# Editing a minibinder against a thioredoxin-like protein

The target was a thioredoxin-like fold domain-containing protein from a Caldilineaceae bacterium.

Target sequence: MIPNNIRVDDIYIDDICVDIYVADHCPICVYSHEMAEFIRAQFPAVILRVINIEAGRELIPEAVFATPTYMLNGRVWSLGNPSPAQVSEKLHRLLVETGREEVTT

Starting binder: GPSGLVDLRKVSEEELERILEIVREELREIFGPENEEEIEYNLDLIREVRELPYGELLFFDRRTKRFLISFEGDDGYEVRERQ

Structure prediction before any mutation:
Amino acid sequence: MIPNNIRVDDIYIDDICVDIYVADHCPICVYSHEMAEFIRAQFPAVILRVINIEAGRELIPEAVFATPTYMLNGRVWSLGNPSPAQVSEKLHRLLVETGREEVTT
Amino acid sequence: GPSGLVDLRKVSEEELERILEIVREELREIFGPENEEEIEYNLDLIREVRELPYGELLFFDRRTKRFLISFEGDDGYEVRERQ
Repeated sequence: MIPNNIRVDDIYIDDICVDIYVADHCPICVYSHEMAEFIRAQFPAVILRVINIEAGRELIPEAVFATPTYMLNGRVWSLGNPSPAQVSEKLHRLLVETGREEVTT
Repeated sequence: GPSGLVDLRKVSEEELERILEIVREELREIFGPENEEEIEYNLDLIREVRELPYGELLFFDRRTKRFLISFEGDDGYEVRERQ
């Protein structure tokens, strides 16, 4: 029965959080919703939120002046819809940096 | 395309500079004029939208709930003063 150490709470791994800001009156945000599903499927370790600036439930950062806006850990990373390849490269790099994924080539 | 959208891949260089100036003025109100580095960071992100497969943005003004950008210049998409 040993301390197999399966629960080590002294290691709080910084989560990778992606926030995607969209609006009801944003026709191109359909692609942002598709990107959200891509991220959920390909990067399950990423905490993903899709935030509607018109819903009135969340504080919207002052830096959000357009939709779609992609924030990564609280800083605007992209305005507009990046490609799946661009998103994959960015998130893969961050996951490697946090030790959650090996560098592969 | 939908009203209020700007396709940054399709605007002329002169139109892009006008868009950047409008946004720069708005960002000065948001970040303060002394935060030049943060303002330029956001303007560079706008310039980079042209490299994306979907080069469209919907610009809005949170205070007035209107679209921020208008190519007509006098109406519709500009922030309107109320008095």

All structures and binding effects described here were predicted by computation, not measured in a laboratory.

## Helix 2, strand 2 and nearby loops

The first edit was Y41R, in the binder's helix 2, where tyrosine lay against target R75 and hydrogen-bonded to the backbone of V76. Engagement with the target was predicted to fade sharply, so the starting design remained the running best. The binder shifted to another pose, with R41 making no lasting contact. Placing a positive charge beside R75 was probably unfavorable.

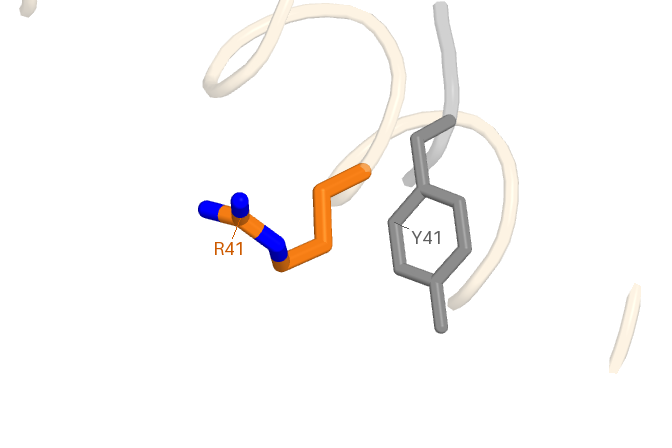
Y41R, with the old binder laid onto the new pose, the old side chain gray and the new one orange; target residues, blue in close-ups, are too distant to appear. Dashes in these pictures mark polar contacts in a single prediction; a bond that most other predictions lack is treated as absent in the text.

L58Q changed a strand 2 leucine that touched target H25 and C26 and shared a backbone hydrogen bond with T67. The predicted consequence for complex formation was a gain, and this variant became the running best. Q58 kept C26 and the backbone bond but let go of H25. The contacts did not explain the gain, though a polar side chain may suit this spot.

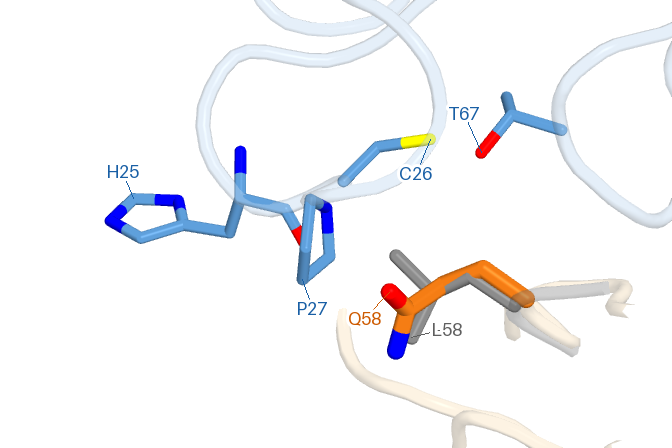
L58Q beside target H25, C26, P27 and T67.

P53I+R62N altered two binder loop residues. P53 rested on target S83, while R62 touched target I60, E62 and V64 and hydrogen-bonded to the backbone of I60 and P61. So edited, the binder was expected to bind far less strongly. I53 lost S83, and N62 made only hydrogen bonds to the backbone of P61 and V64. Lost packing at either site could have been responsible.

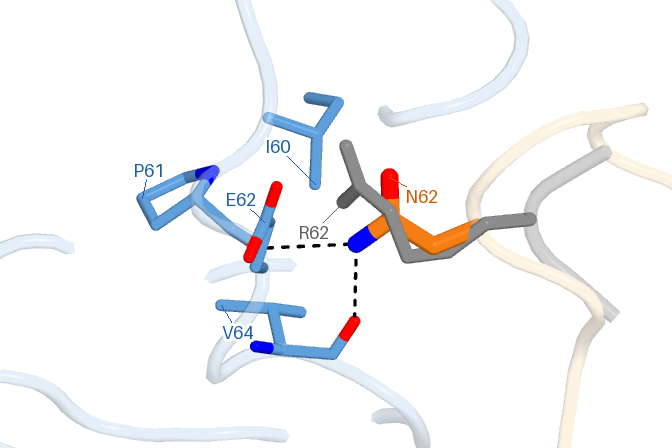
R62N beside target I60, P61, E62 and V64.

F59W enlarged a strand 2 residue that sat against target F65. With it in place, the modelled binder fell far short of the running best. W59 touched both F65 and A66, so lost contact was not the explanation; the larger ring may have fitted poorly.

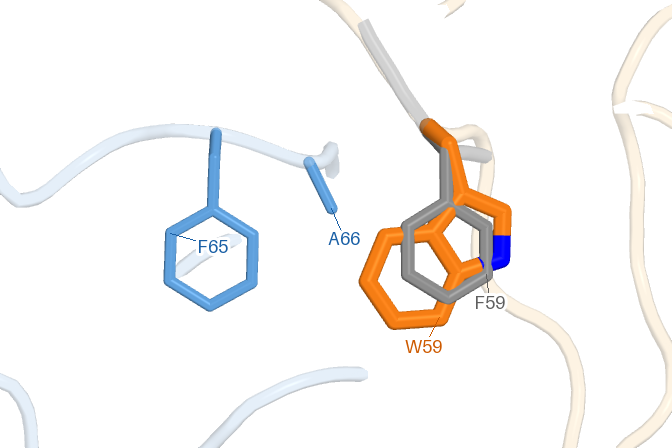
F59W beside target F65 and A66.

L52I rearranged a binder loop side chain next to target G80. The computed verdict was destabilizing for binding. I52 still met G80, and binder Y54 gained a backbone hydrogen bond with N81, but binder P53 and L57 lost target S83 and A66, respectively. Branching nearer the backbone may have nudged the loop out of position.

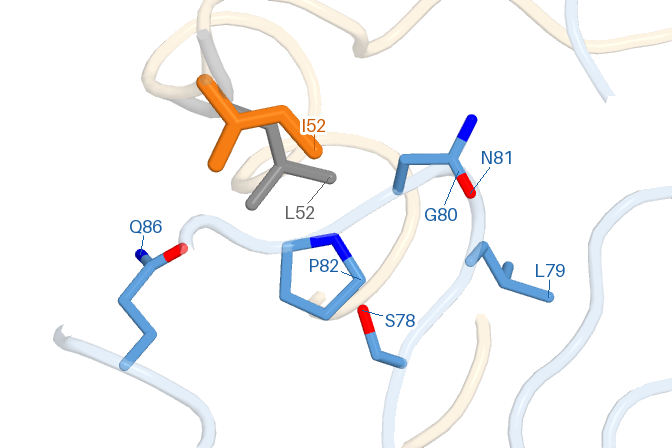
L52I beside target L79, G80, N81 and P82.

## The helices facing the target

I46A shortened a helix 2 side chain that leaned on target F65. Predicted engagement dropped steeply. No reliable bound arrangement emerged, which suggested that isoleucine's nonpolar bulk helped seat F65, support the binder's own fold, or both.

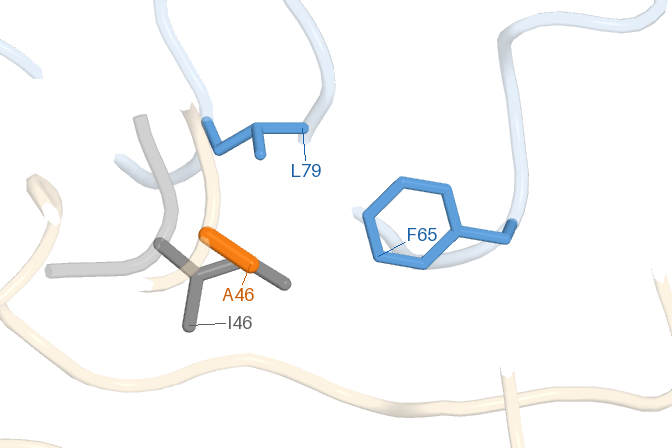
I46A beside target F65 and L79.

I30E replaced a helix 1 isoleucine touching target E62. For complex formation, the prediction was a loss. E30 still touched E62, but now two negative charges sat close together and probably repelled each other.

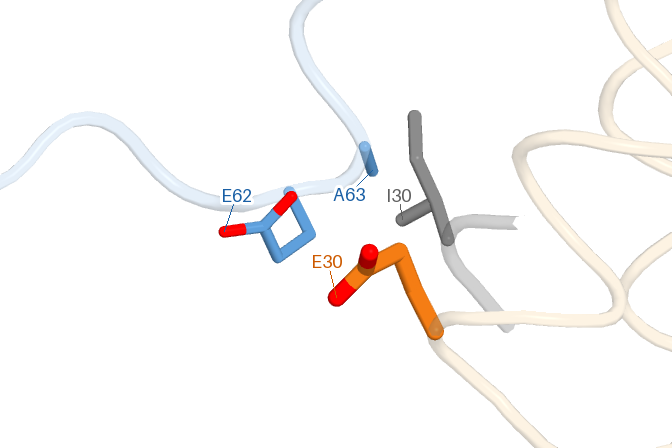
I30E beside target E62 and A63.

N42Y+R50K changed two helix 2 residues: N42 contacted target F65, while R50 had no persistent partner on the target. This binder was predicted to bind more strongly, and both edits passed into the running best. Y42 reached A63, F65 and V76, whereas K50 stayed clear of the target. An aromatic ring covering nonpolar surface was a plausible reason, although the edits were not tested separately.

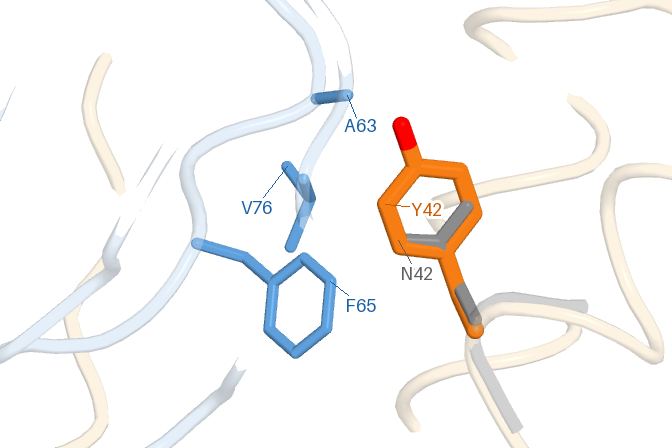
N42Y beside target A63, F65 and V76.

Y41R was then tried with Y42 as its neighbor, again replacing the tyrosine that met target R75 and the V76 backbone. The variant appeared, in the model, to underperform the running best. This time R41 kept both interactions, but its charge lay close to that of R75, and binder I46 and F59 lost F65 as other contacts formed. Repulsion would fit both this loss and the larger earlier one.

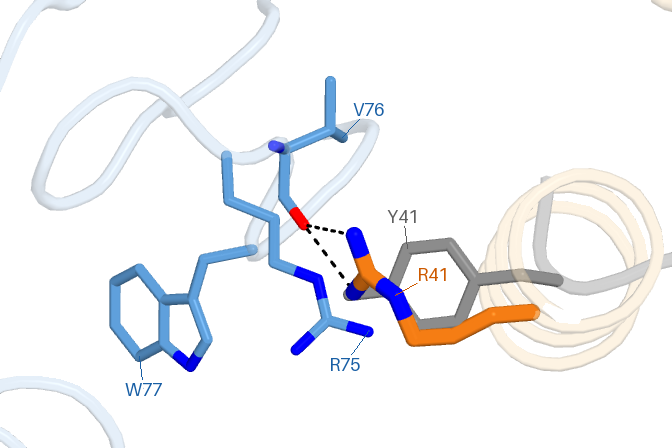
Y41R beside target R75, V76 and W77.

Y42W enlarged the binder ring lying on target A63, F65 and V76. The edit was computed to stabilize binding and joined the running best. W42 kept those partners and added M71 and L79. Binder L27 and I30 also reached A63, and Y41 packed against V76, although R62 gave up some contacts. Tryptophan's broad ring probably covered this hydrophobic patch more completely.

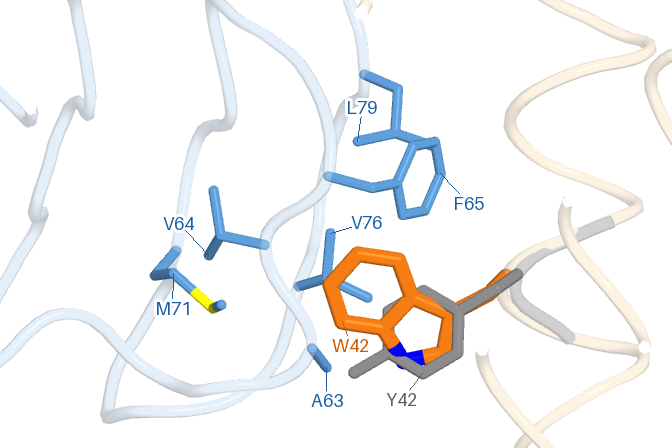
Y42W beside target A63, F65, M71, V76 and L79.

## Strand 2 and the surrounding structure

L57F replaced a strand 2 leucine touching target A66 and L79. Engagement was predicted to weaken greatly. F57 kept A66 but lost L79, and despite new contacts elsewhere, binder F60 no longer packed on V64, F65 or A66. The rigid ring may have pushed the strand out of its close fit.

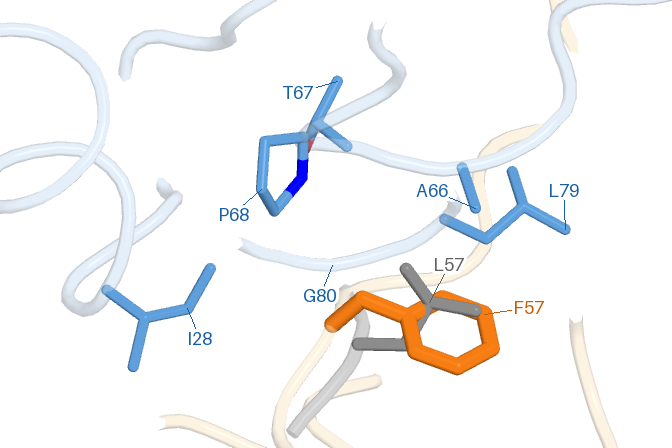
L57F beside target A66, T67, P68 and L79.

W42Y+F60I shrank two binder aromatics. W42 covered the patch around target F65, while F60, in strand 2, touched target I53, V64, F65 and A66 and made a backbone hydrogen bond with F65. The computed effect on complex formation was a loss. Y42 gave up M71 and L79, and the new isoleucine lost V64 but kept the backbone bond. Undoing Y42W probably contributed, leaving the effect of F60I unclear.

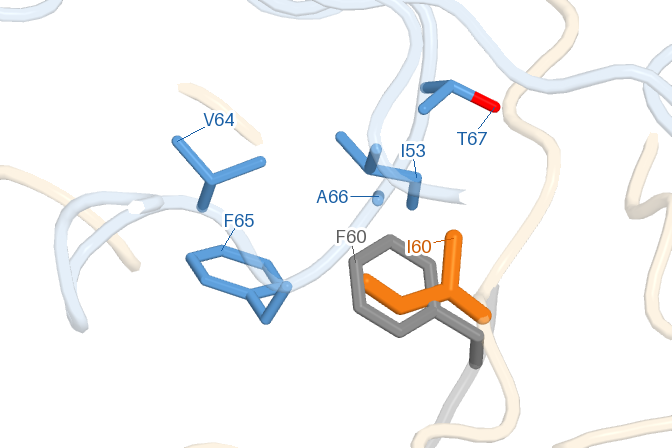
F60I beside target I53, V64, F65 and A66.

L5K+V49T made two binder positions more polar: L5 in strand 1 touched target I28, and V49 in helix 2 touched L79. With these edits, binding was expected to be much weaker. The complex could not be modelled with confidence. Both edits put polar groups where nonpolar surfaces had met, so either might have done the damage.

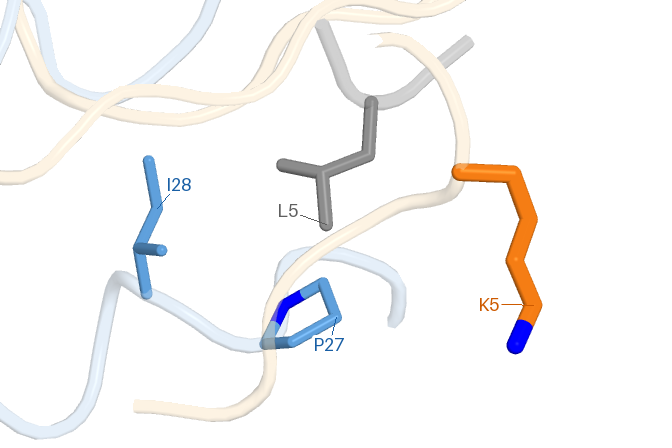
L5K beside target P27 and I28, with the variant laid onto the earlier design's pose.

## Helix 1 and the edges of the interface

I22A trimmed a helix 1 residue with no regular target contact. The variant was predicted to roughly match the running best and was not carried forward. A22 made no lasting contact either, and alanine generally suits helices, so probably little was disturbed.

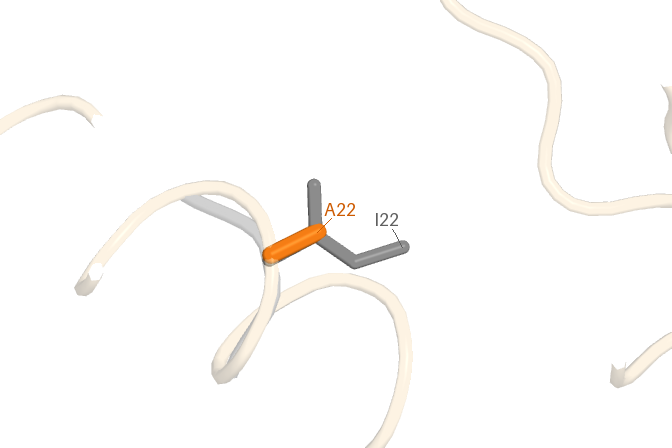
I22A, with no target residue close enough to be drawn.

F59P+F67K replaced two binder phenylalanines, F59 against target F65 and F67, in strand 3, against H25. The predicted verdict was strongly destabilizing for binding. No dependable pose was found. Proline lacks the backbone NH used in strand pairing, and lysine removed an aromatic contact, but their effects could not be separated.

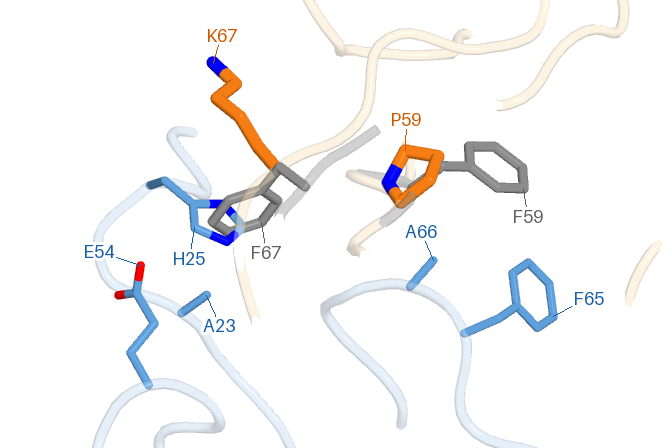
F59P+F67K beside target H25, F65 and A66.

L27V shortened a helix 1 side chain that reached target A63. Modelled engagement faded. V27 met F65 instead, as did binder E26 and I30, while I30 lost A63 and W42 lost M71. The shorter, branched valine may have let the helix settle less favorably.

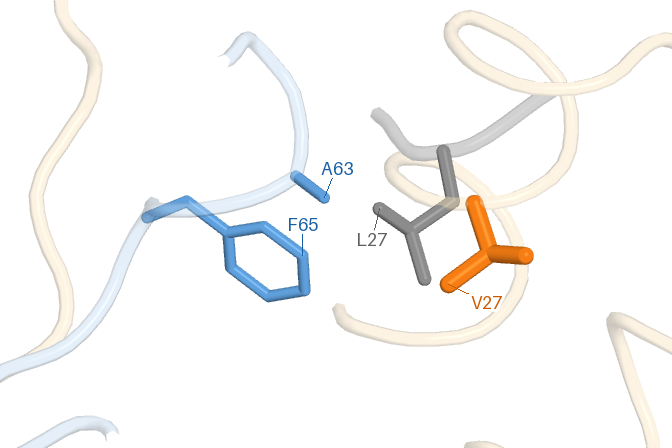
L27V beside target A63 and F65.

E38A+L52Y changed the helix 2 glutamate that formed a salt bridge with target R75 and the loop leucine touching G80 and N81. The predicted consequence for the complex was a large loss. Y52 hydrogen-bonded to S78 and touched N81, P82 and Q86, but the salt bridge vanished and binder Y41 no longer packed on R75. Either the missing charge or the bulkier loop residue could have been to blame.

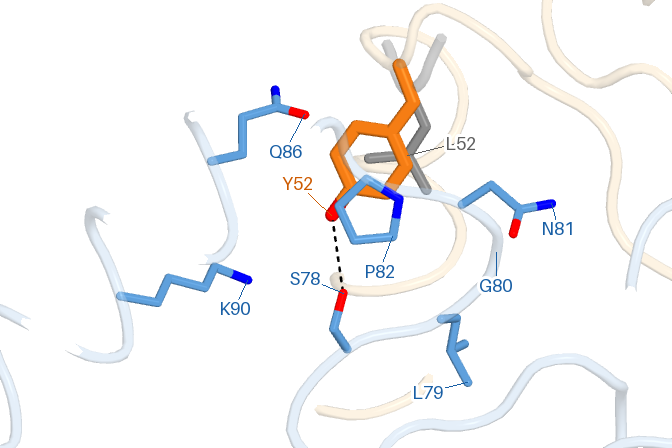
L52Y beside target S78, G80, N81, P82 and Q86.

## The interface as a whole

The best design overall carried N42W+R50K+L58Q relative to the start. It was predicted to bind far better than the starting binder, with a confidently modelled interface.

Final binder: GPSGLVDLRKVSEEELERILEIVREELREIFGPENEEEIEYWLDLIREVKELPYGELQFFDRRTKRFLISFEGDDGYEVRERQ

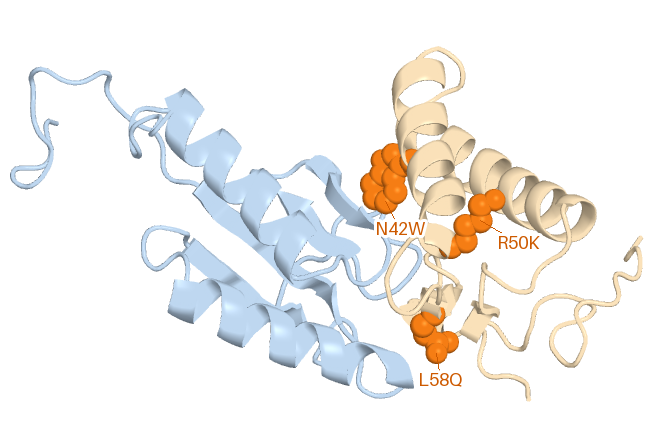
The final complex, with the target pale blue, the binder pale orange and side chains that differ from the start as orange spheres.

The predictions favored a large aromatic at binder position 42, with tryptophan the best tried, spanning target A63, F65, M71, V76 and L79. Around it they favored nonpolar side chains of particular shapes: L27, I46, L52, L57 and F59 each outperformed the single substitution tried there. Extra bulk helped at 42, but was disfavored at 57 and 59.

Along strand 2, the preferred design held backbone hydrogen bonds from binder Q58 to target T67 and from binder F60 to target F65, with glutamine favored over leucine at 58. Beside target R75, it kept tyrosine at 41 and the E38 salt bridge. Binder E38, like L5, V49, P53, F60, R62 and F67, was changed only in paired edits, so the case for keeping each was less certain. Position 22 tolerated alanine.

The predictions argued against a positive charge at binder position 41 near target R75, a negative charge at 30 near target E62, and smaller side chains at 27 and 46 in the packing around target A63 and F65.